# A helical minibinder against a phage tail terminator protein

## The starting design

We began with a 91-residue minibinder set against a phage tail terminator protein from Ideonella dechloratans. Every structure and every effect described here was computed, not measured.

The target, possibly one domain of the full protein: MATMTAGQAMNFALPEAAILAQLTDKLMSADACVRAVLTAPELAAVAEERQAAPAVYLVYDGPQFQGGDAAPYRVTVVHRWIVTVAVASVARMRESASRHSEAAGIIPRVVEALYGWKPLPGWKALVPFTPPKPVYSPGFAYFPLGFQTSATGAVLAQQP

The starting binder: SGLAGMSAFRRTKLMFRIAAVIEEAAPFLSDEVREELHGLLARIFRDRPRAAELLEEARRVYREGMAAAGEPGSPEARRFEALIDELERLR

Co-folded model of the target and the binder:
Amino acid sequence: MATMTAGQAMNFALPEAAILAQLTDKLMSADACVRAVLTAPELAAVAEERQAAPAVYLVYDGPQFQGGDAAPYRVTVVHRWIVTVAVASVARMRESASRHSEAAGIIPRVVEALYGWKPLPGWKALVPFTPPKPVYSPGFAYFPLGFQTSATGAVLAQQP
Amino acid sequence: SGLAGMSAFRRTKLMFRIAAVIEEAAPFLSDEVREELHGLLARIFRDRPRAAELLEEARRVYREGMAAAGEPGSPEARRFEALIDELERLR
């Protein structure tokens, strides 16, 4: 396979689109367990009381650059996402499961969809990183999961 | 009781901790060995009947890699072993 450029390795939008499609396919298309898979702009556009539940949010968490390599014409970029499982805090009295039980049914599906899965050729398989702690609001509980991938790209060497 | 729900949360957190320990072993374990370890652990969620077998294989791959690097009793190796033991107990 041709070596990707540094610009391609920097472009988080490429693996992000693949991750979004994978989550949608695994969580909504067959044996659906969530009402929505959304991105950060979609999250920002909706007031909490109108959010779909249960839902999964995919939020880019920035790049990290790897240094210390003796290969000056290559760059390795680690890209991180926070994948948050959101469940409604207020459950109907007759529901058989708690909010933790609902989240516990979704979280393994997210891990199964992403851990060890390569989002694109030339990109590393996704591996977890330590997420932020769960967040609780009067209306929702949020269970973040961290996943990262990396790619190495060539910086074009100047030829005389 | 609610122990089943708590076990799912604990398994997930433990998998994240094990993944971190695998990556901390980068000075000793090649990219190929670490990718193999991640592949084995990811399969636990996908191939539940083989979970015990997969955990034992992960233990073996890690031990052999660390021994080959001259680090069989390192703090990293002990931490990995303890986490695998804990994950195995959660079934």
């Amino acid at each position: 396979m041709a070596t990707m450029t540094a610009g391609q390795a920097m472009n988080f939008a490429l693996p992000e689109a693949a991750i979004l499609a994978q989550l949608t396919d695994k969580l909504m298309s067959a044996d659906a367990c969530v009402r929505a898979v959304l991105t950060a702009p979609e999250l920002a556009a909706v007031a909490e009381e109108r959010q779909a539940a249960p839902a999964v949010y995919l939020v880019y968490d920035g790049p990290q650059f790897q240094g210390g390599d003796a290969a000056p014409y290559r760059v390795t970029v680690v890209h991180r996402w926070i994948v948050t499982v959101a469940v409604a805090s207020v459950a109907r009295m007759r529901e058989s499961a708690s909010r933790h039980s609902e989240a516990a049914g979704i979280i393994p599906r997210v891990v199964e969809a992403l851990y060890g899965w390569k989002p694109l050729p030339g990109w590393k398989a996704l591996v977890p990183f330590t997420p932020p702690k769960p967040v609780y609001s009067p209306g929702f509980a949020y269970f973040p999961l961290g996943f990262q991938t990396s790619a190495t790209g060539a910086v074009l060497a100047q030829q005389p | 009781s609610g122990l089943a729900g708590m076990s799912a949360f604990r398994r997930t957190k433990l998998m994240f901790r094990i993944a971190a320990v695998i990556e901390e072993a980068a000075p000793f374990l090649s990219d190929e060995v670490r990718e193999e370890l991640h592949g084995l652990l990811a399969r636990i969620f996908r191939d539940r009947p083989r979970a015990a077998e997969l955990l034992e294989e992960a233990r073996r791959v890690y031990r052999e890699g660390m021994a080959a690097a001259g680090e069989p009793g390192s703090p990293e190796a002990r931490r990995f072993e303890a986490l695998i033991d804990e994950l195995e107990r959660l079934r």

Keep in mind that the target residues we will meet are numbered 100 and above, and all lower numbers belong to the binder.

Two binder helices made the contacts. On helix 1, Phe9 lay against Ala104, Ile107 and Phe143, and Thr12 against Ile107. Met15 reached Tyr115, and Ala19 met Pro128. Phe16 sat between the target's Pro128 loop and the strand running from Leu145 to Phe147.

On helix 2, His38, Leu41 and Ala42 gathered around Tyr115, with His38 hydrogen-bonding to it. Phe45 covered Pro108, Val111 and Glu112, Arg46 hydrogen-bonded to the target backbone, and Glu35 formed a salt bridge with Lys124.

Each round mutated the best design so far, the incumbent, and was judged against it.

## The ring side chains at 9, 38 and 45

In round 1, the interaction made by the Phe9Ser/His38Phe variant was predicted to lose a great deal of strength against the incumbent. It had no reliable pose, so we can only reason from what was removed. Serine cannot cover the hydrophobic patch under Phe9, and phenylalanine cannot make the histidine's hydrogen bond to Tyr115. Either loss could have mattered.

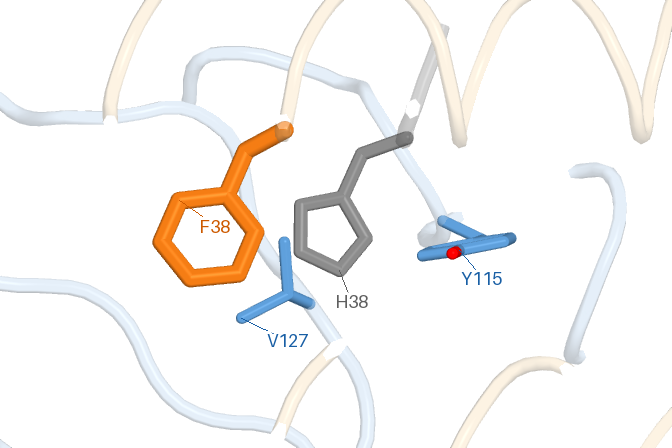
His38Phe beside Tyr115 and Val127, with the old side chain in gray, the new one in orange and target residues in blue. Throughout, dashed lines are the polar contacts of just the one model drawn; a bond that most other predictions lack is treated as absent in the text.

In round 2, His38Phe/Phe45Arg appeared highly detrimental to predicted binding. Again the binder could not be placed with confidence. Besides giving up the His38 hydrogen bond, it put a charge where a ring had covered Pro108 and Val111. Glu112 offered arginine a possible partner, but evidently no rescue.

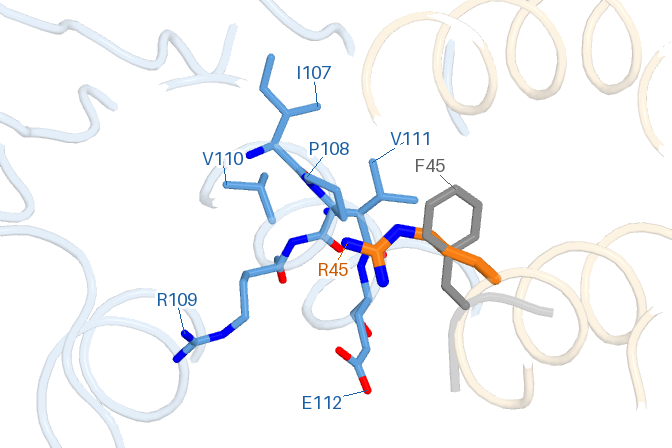
Phe45Arg, laid onto the earlier design's pose, with target residues Ile107 through Glu112.

Round 3 tried Glu35Val/Phe45Asp, and predicted affinity fell far below the incumbent's. No dependable pose emerged. Valine could not keep the salt bridge to Lys124, while aspartate would bring a negative charge to a largely nonpolar patch beside the acidic Glu112. We could not separate those costs.

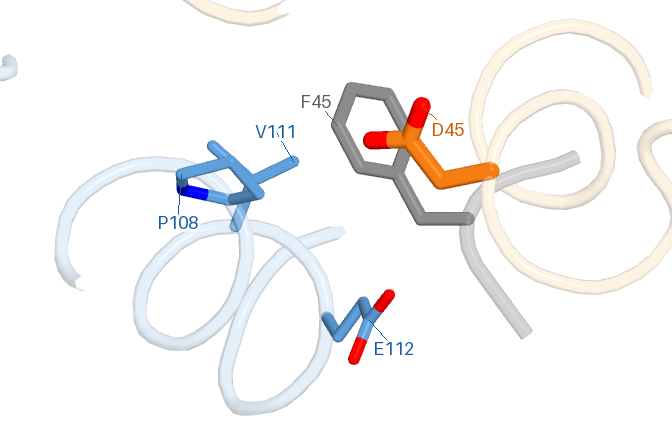
Phe45Asp with Pro108, Val111 and Glu112.

In round 4, the His38Tyr variant made a weaker modelled interaction than the incumbent. Its pose was uncertain too, but this time there was only one mutation to consider. Histidine had fitted against Tyr115 and Val127 while placing a ring nitrogen for a hydrogen bond. Tyrosine and phenylalanine are both larger and lack that nitrogen, so the site probably favored histidine's particular geometry. The starting design remained the incumbent.

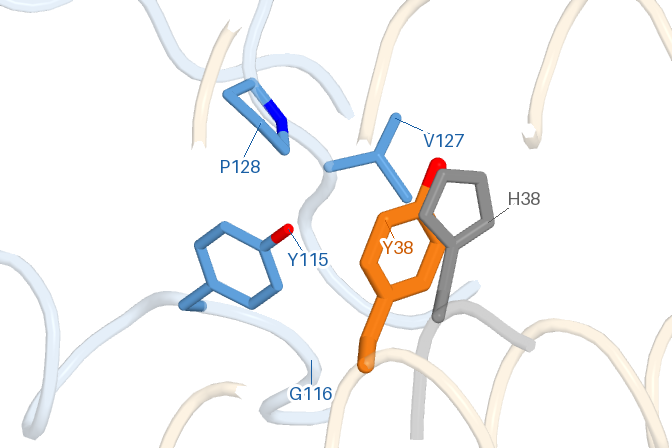
His38Tyr with Tyr115, Gly116, Val127 and Pro128.

## The periphery

In round 5, Gly5Pro/Asp31Glu appeared beneficial to predicted binding. Gly5, on helix 1, had only grazed Ala104, whereas the proline ring rested on both Ser101 and Ala104. On helix 2, Asp31 had scarcely reached Lys124, and glutamate, one carbon longer, formed a salt bridge with it. Both were plausible sources of the gain, and both were carried forward.

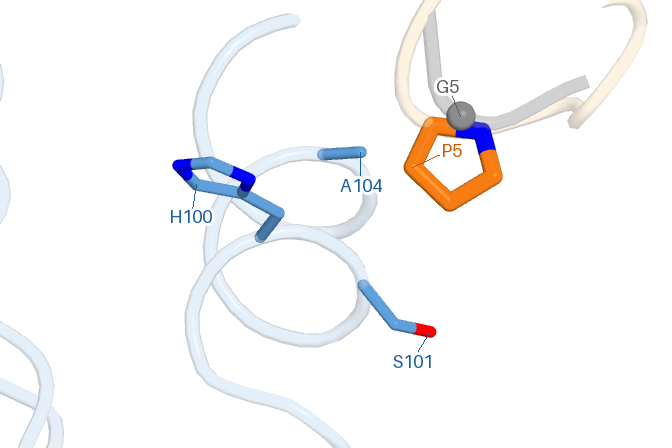
Gly5Pro with His100, Ser101 and Ala104.

Round 6 brought Met6Glu/Glu56Ala, and predicted affinity improved over the incumbent. Neither position 6 on helix 1 nor position 56 on helix 3 had a lasting contact with the target, before or after. The contacts therefore did not explain the gain. This variant became the incumbent.

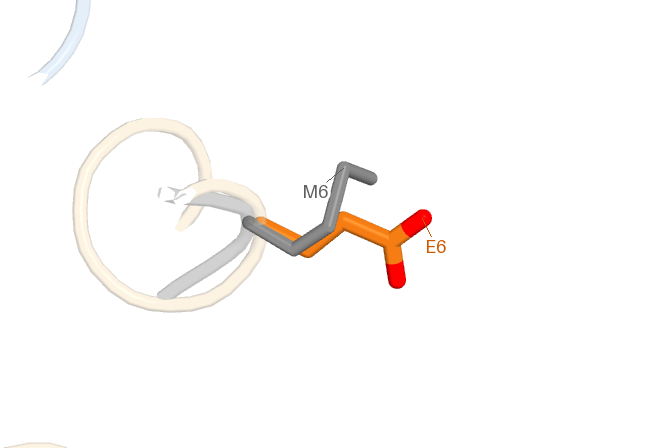
Met6Glu, with no target residue near enough to be drawn.

## Helix 1 at the Pro128 loop

In round 7, the interaction made by the Ala19Glu variant was computed to be much weaker than the incumbent's. Glutamate kept alanine's contact with Pro128 and added packing and a hydrogen bond with Tyr115. Elsewhere, Thr12 and Phe16 picked up Val111, and Phe45 picked up Tyr115. But Pro5 lost Ser101, and Phe9 lost His100 and Ala103. The larger side chain may have shifted how the helix sat, a reminder that a new hydrogen bond need not pay for itself.

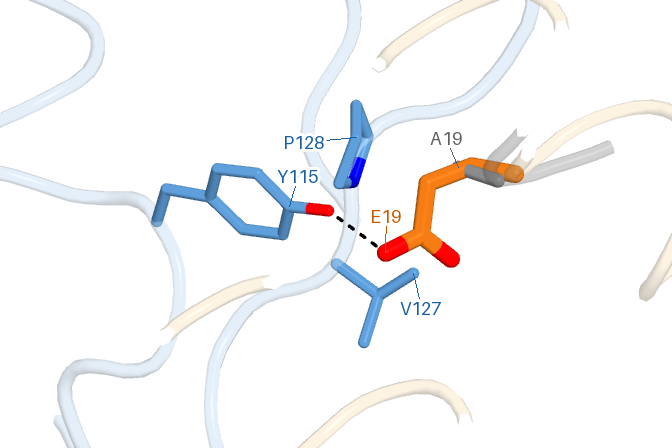
Ala19Glu with Tyr115, Val127 and Pro128.

In round 8, Phe16Tyr appeared to benefit binding in the prediction. The ring stayed against Pro128, Phe129, Pro131, Leu145 and Gly146, and exchanged Phe147 for Thr130, while Phe9 let go of Ala103. Tyr16 also hydrogen-bonded to the backbone of Gly146. Its hydroxyl likely supplied a polar anchor at little cost to the aromatic packing. Tyr16 joined the incumbent.

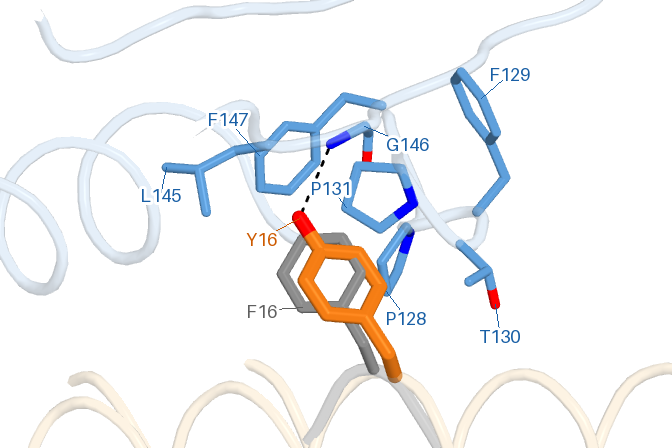
Phe16Tyr between the loop from Pro128 to Pro131 and the strand from Leu145 to Phe147.

## Contacts along both helices

With Leu41Ala/Phe45Ile in round 9, predicted affinity dropped sharply from the incumbent's. Ala41 still touched Tyr115, though with less side chain to offer. Phe45 had been resting on Val111, but isoleucine met Glu112 and Tyr115 instead, and Tyr16 lost its packing against Gly146. Shrinking two hydrophobic residues together probably left the interface less well filled.

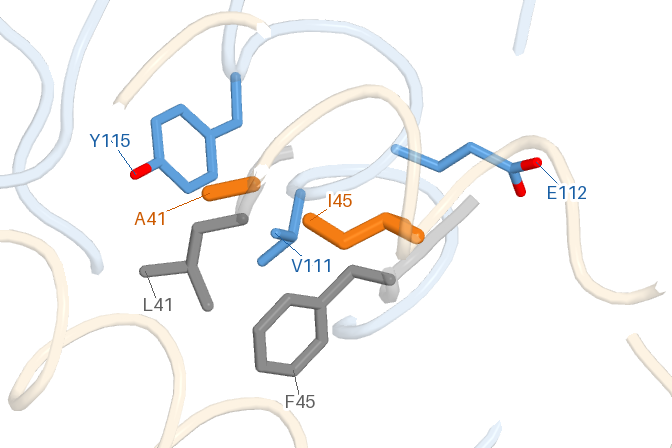
Leu41Ala/Phe45Ile with Val111, Glu112 and Tyr115.

In round 10, the Thr12Ile/Tyr16Phe variant lost much of the incumbent's modelled binding strength. Isoleucine met Ile107, just as threonine had. Phe16 returned to its earlier contacts, without the Gly146 hydrogen bond. Pro5 gained His100, but Pro5, Ala8 and Phe9 all came off Ala104. The loss exceeded what Tyr16 had gained, suggesting that the bulkier residue at 12 also unsettled helix 1.

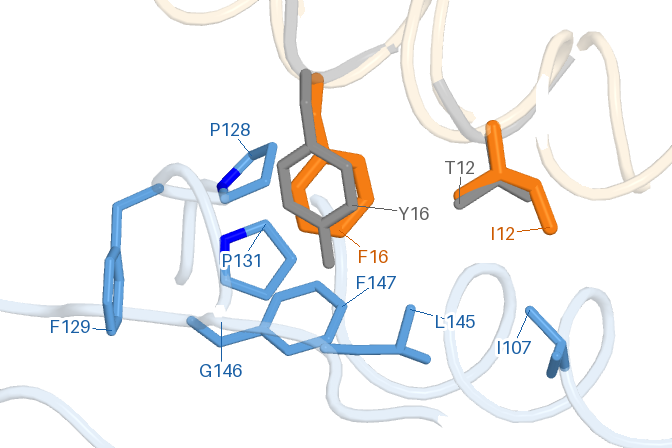
Thr12Ile/Tyr16Phe with Ile107, Pro128, Phe129, Pro131 and the strand from Leu145 to Phe147.

In round 11, Leu41Val/Ala42Val appeared very harmful to predicted binding. Both positions still touched Tyr115, and the only contact lost was between Tyr16 and Thr130, which hardly explained so large a drop. Valine branches close to the backbone and suits a helix less well than leucine or alanine, so two in a row may have strained helix 2 or its fit.

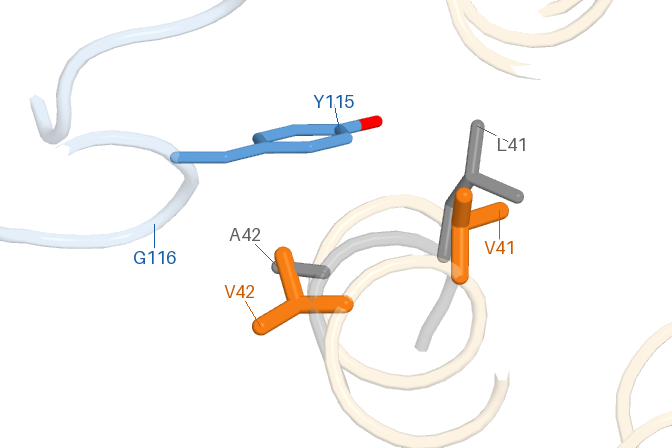
Leu41Val/Ala42Val with Tyr115 and Gly116.

Round 12 tested Arg46Met, and expected affinity diminished relative to the incumbent. Methionine preserved the packing against Glu112 but lost arginine's hydrogen bonds to the backbone of Glu112 and Tyr115. Backbone carbonyls need a donor, which methionine's side chain lacks. With no other mutation present, those bonds were the likeliest explanation.

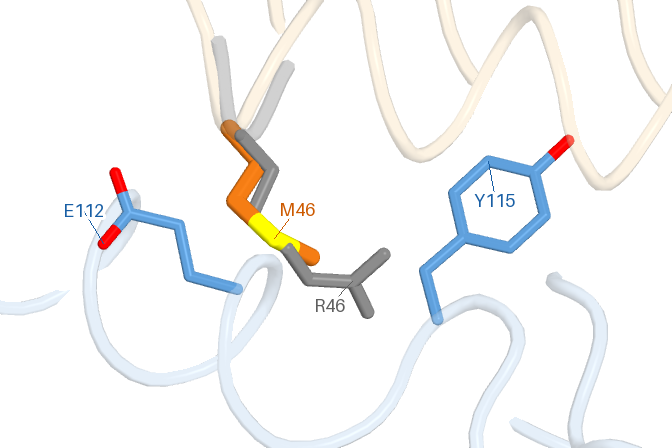
Arg46Met with Glu112 and Tyr115.

In round 13, the interaction made by the Thr12Ile/Tyr16Arg variant was predicted to weaken greatly. Ile12 added Val111 to its contact with Ile107, while Ala8 left Ala104. Of all the partners tyrosine had held, Arg16 kept only Pro131, and the Gly146 hydrogen bond was gone. A flexible, charged chain seemed a poor substitute for a ring here, although Ile12 may have shared the cost.

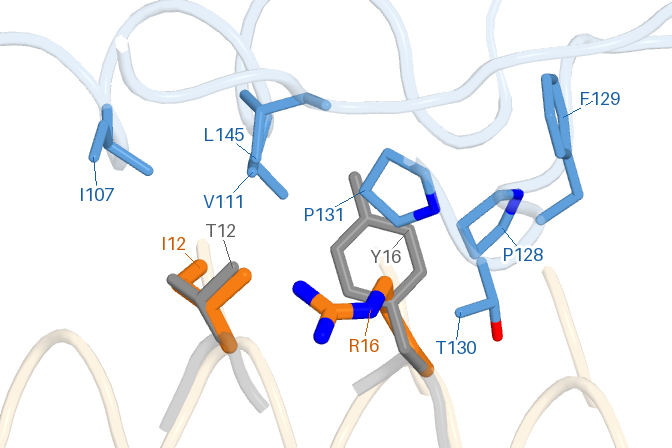
Thr12Ile/Tyr16Arg with Ile107, Val111, Leu145 and the loop from Pro128 to Pro131.

In round 14, Tyr16Phe/Ala42Ser appeared strongly detrimental to modelled binding. Position 16 again traded Thr130 for Phe147 and gave up its hydrogen bond, and Met15 lost Pro128. Ser42 stayed against Tyr115 but gained no hydrogen bond to the target. An unpaired hydroxyl there may have added to the cost of removing the tyrosine.

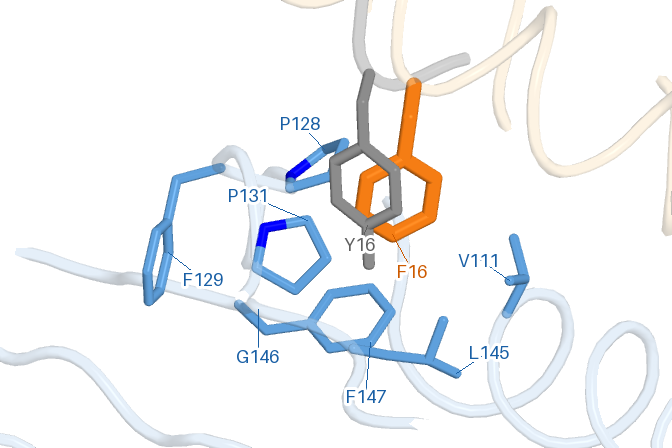
Tyr16Phe with Val111, Pro128, Phe129, Pro131 and the strand from Leu145 to Phe147.

## Around Tyr115 and Pro128

Round 15 introduced Met15Trp, and predicted affinity ended far below the incumbent's. Methionine had nestled among Val111, Tyr115 and Pro128, where a slender, flexible chain could adapt to all three. The tryptophan variant had no trustworthy pose. Its rigid double ring was probably too large for that space.

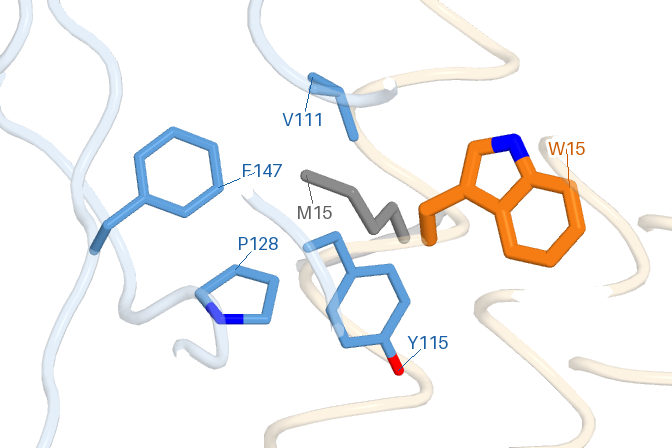
Met15Trp with Val111, Tyr115, Pro128 and Phe147.

In round 16, the Ala19Leu variant made a far weaker computed interaction than the incumbent. Leucine touched Pro128 as alanine had, but other contacts suffered. Tyr16 lost its packing on Gly146, His38 lost its packing on Tyr115, and Arg46 lost its hydrogen bond to the Glu112 backbone. A charged and a nonpolar replacement had now both fared badly at 19, which pointed to size as the problem.

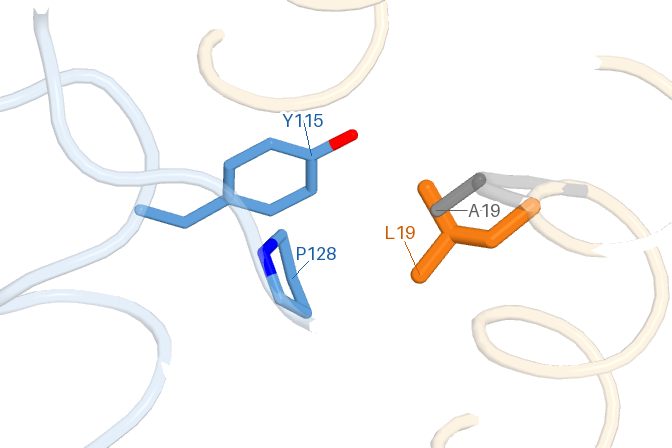
Ala19Leu with Tyr115 and Pro128.

In round 17, Tyr16His/Glu35Gln appeared unfavorable for predicted binding. Histidine kept most of tyrosine's neighbors but no longer reached Gly146, either to pack or to hydrogen-bond. Neutral Gln35 lost both the salt bridge and the packing with Lys124, and Phe9 slipped off Ala104. Either mutation could have accounted for the decline.

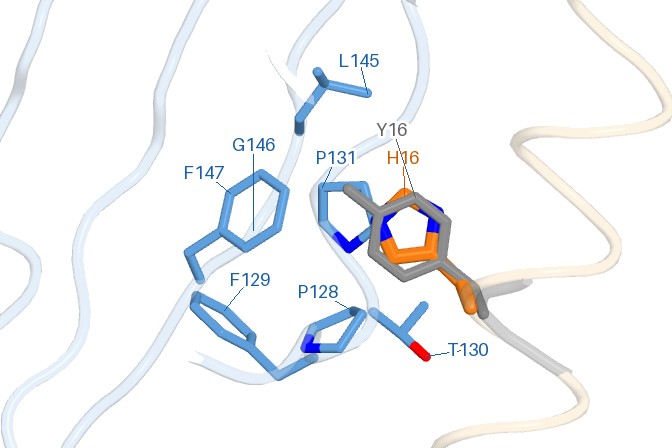
Tyr16His with the loop from Pro128 to Pro131 and the strand from Leu145 to Phe147.

With Leu41Phe in round 18, predicted affinity stayed about level with the incumbent's. Phenylalanine lay against Tyr115 as leucine had, and Phe45 gained a contact with the same residue. Position 41 apparently had room for a larger hydrophobic group without profiting from it. The incumbent kept Leu41.

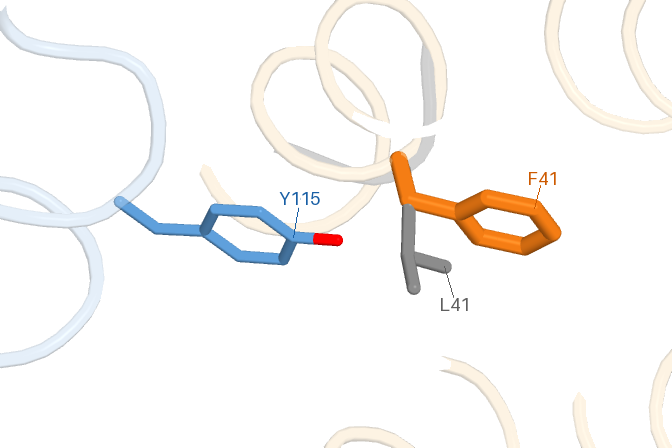
Leu41Phe with Tyr115.

## The whole interface

The best design overall was the one reached in round 8, carrying Gly5Pro/Met6Glu/Phe16Tyr/Asp31Glu/Glu56Ala. It was predicted to bind far better than the starting design, with a confidently modelled interface.

Its sequence: SGLAPESAFRRTKLMYRIAAVIEEAAPFLSEEVREELHGLLARIFRDRPRAAELLAEARRVYREGMAAAGEPGSPEARRFEALIDELERLR

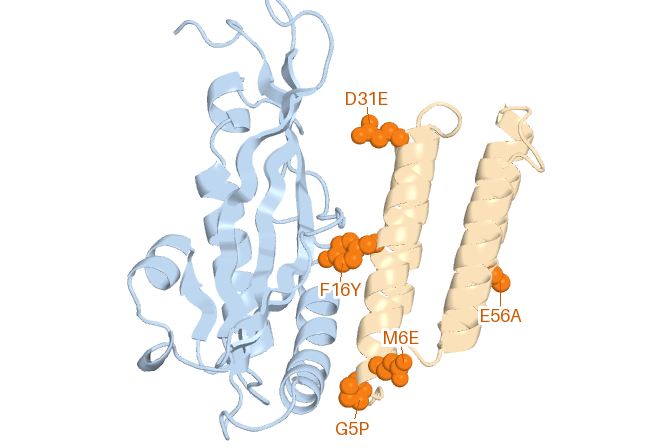
The final complex, with the target in pale blue, the binder in pale orange and the side chains that differ from the start as orange spheres.

## What this target wants

On helix 1, the predictions favored tyrosine at 16, filling the space beside the Pro128 loop and hydrogen-bonding to the Gly146 backbone. They favored a flexible methionine over tryptophan at 15, and a small alanine at 19. Phe9 and Thr12 covered Ile107 and seemed worth keeping, though neither was changed alone.

On helix 2, they favored histidine at 38 against Tyr115, and arginine at 46 to donate hydrogen bonds to the target backbone. Leucine or phenylalanine served at 41. Paired mutations suggested, less firmly, keeping alanine at 42, phenylalanine at 45 over Val111, and glutamates at 31 and 35 for Lys124. Pro5 and the noncontacting Glu6 and Ala56 each arrived in a favorable pair, so their individual worth remained unknown.

The clearest things to avoid, by these predictions, were extra bulk at 15 or 19, a larger ring at 38, and the loss of hydrogen bonding at 16 or 46. More tentatively, they also argued against a charge at 45 and against branched residues at 12 and 42 bulkier than those already there.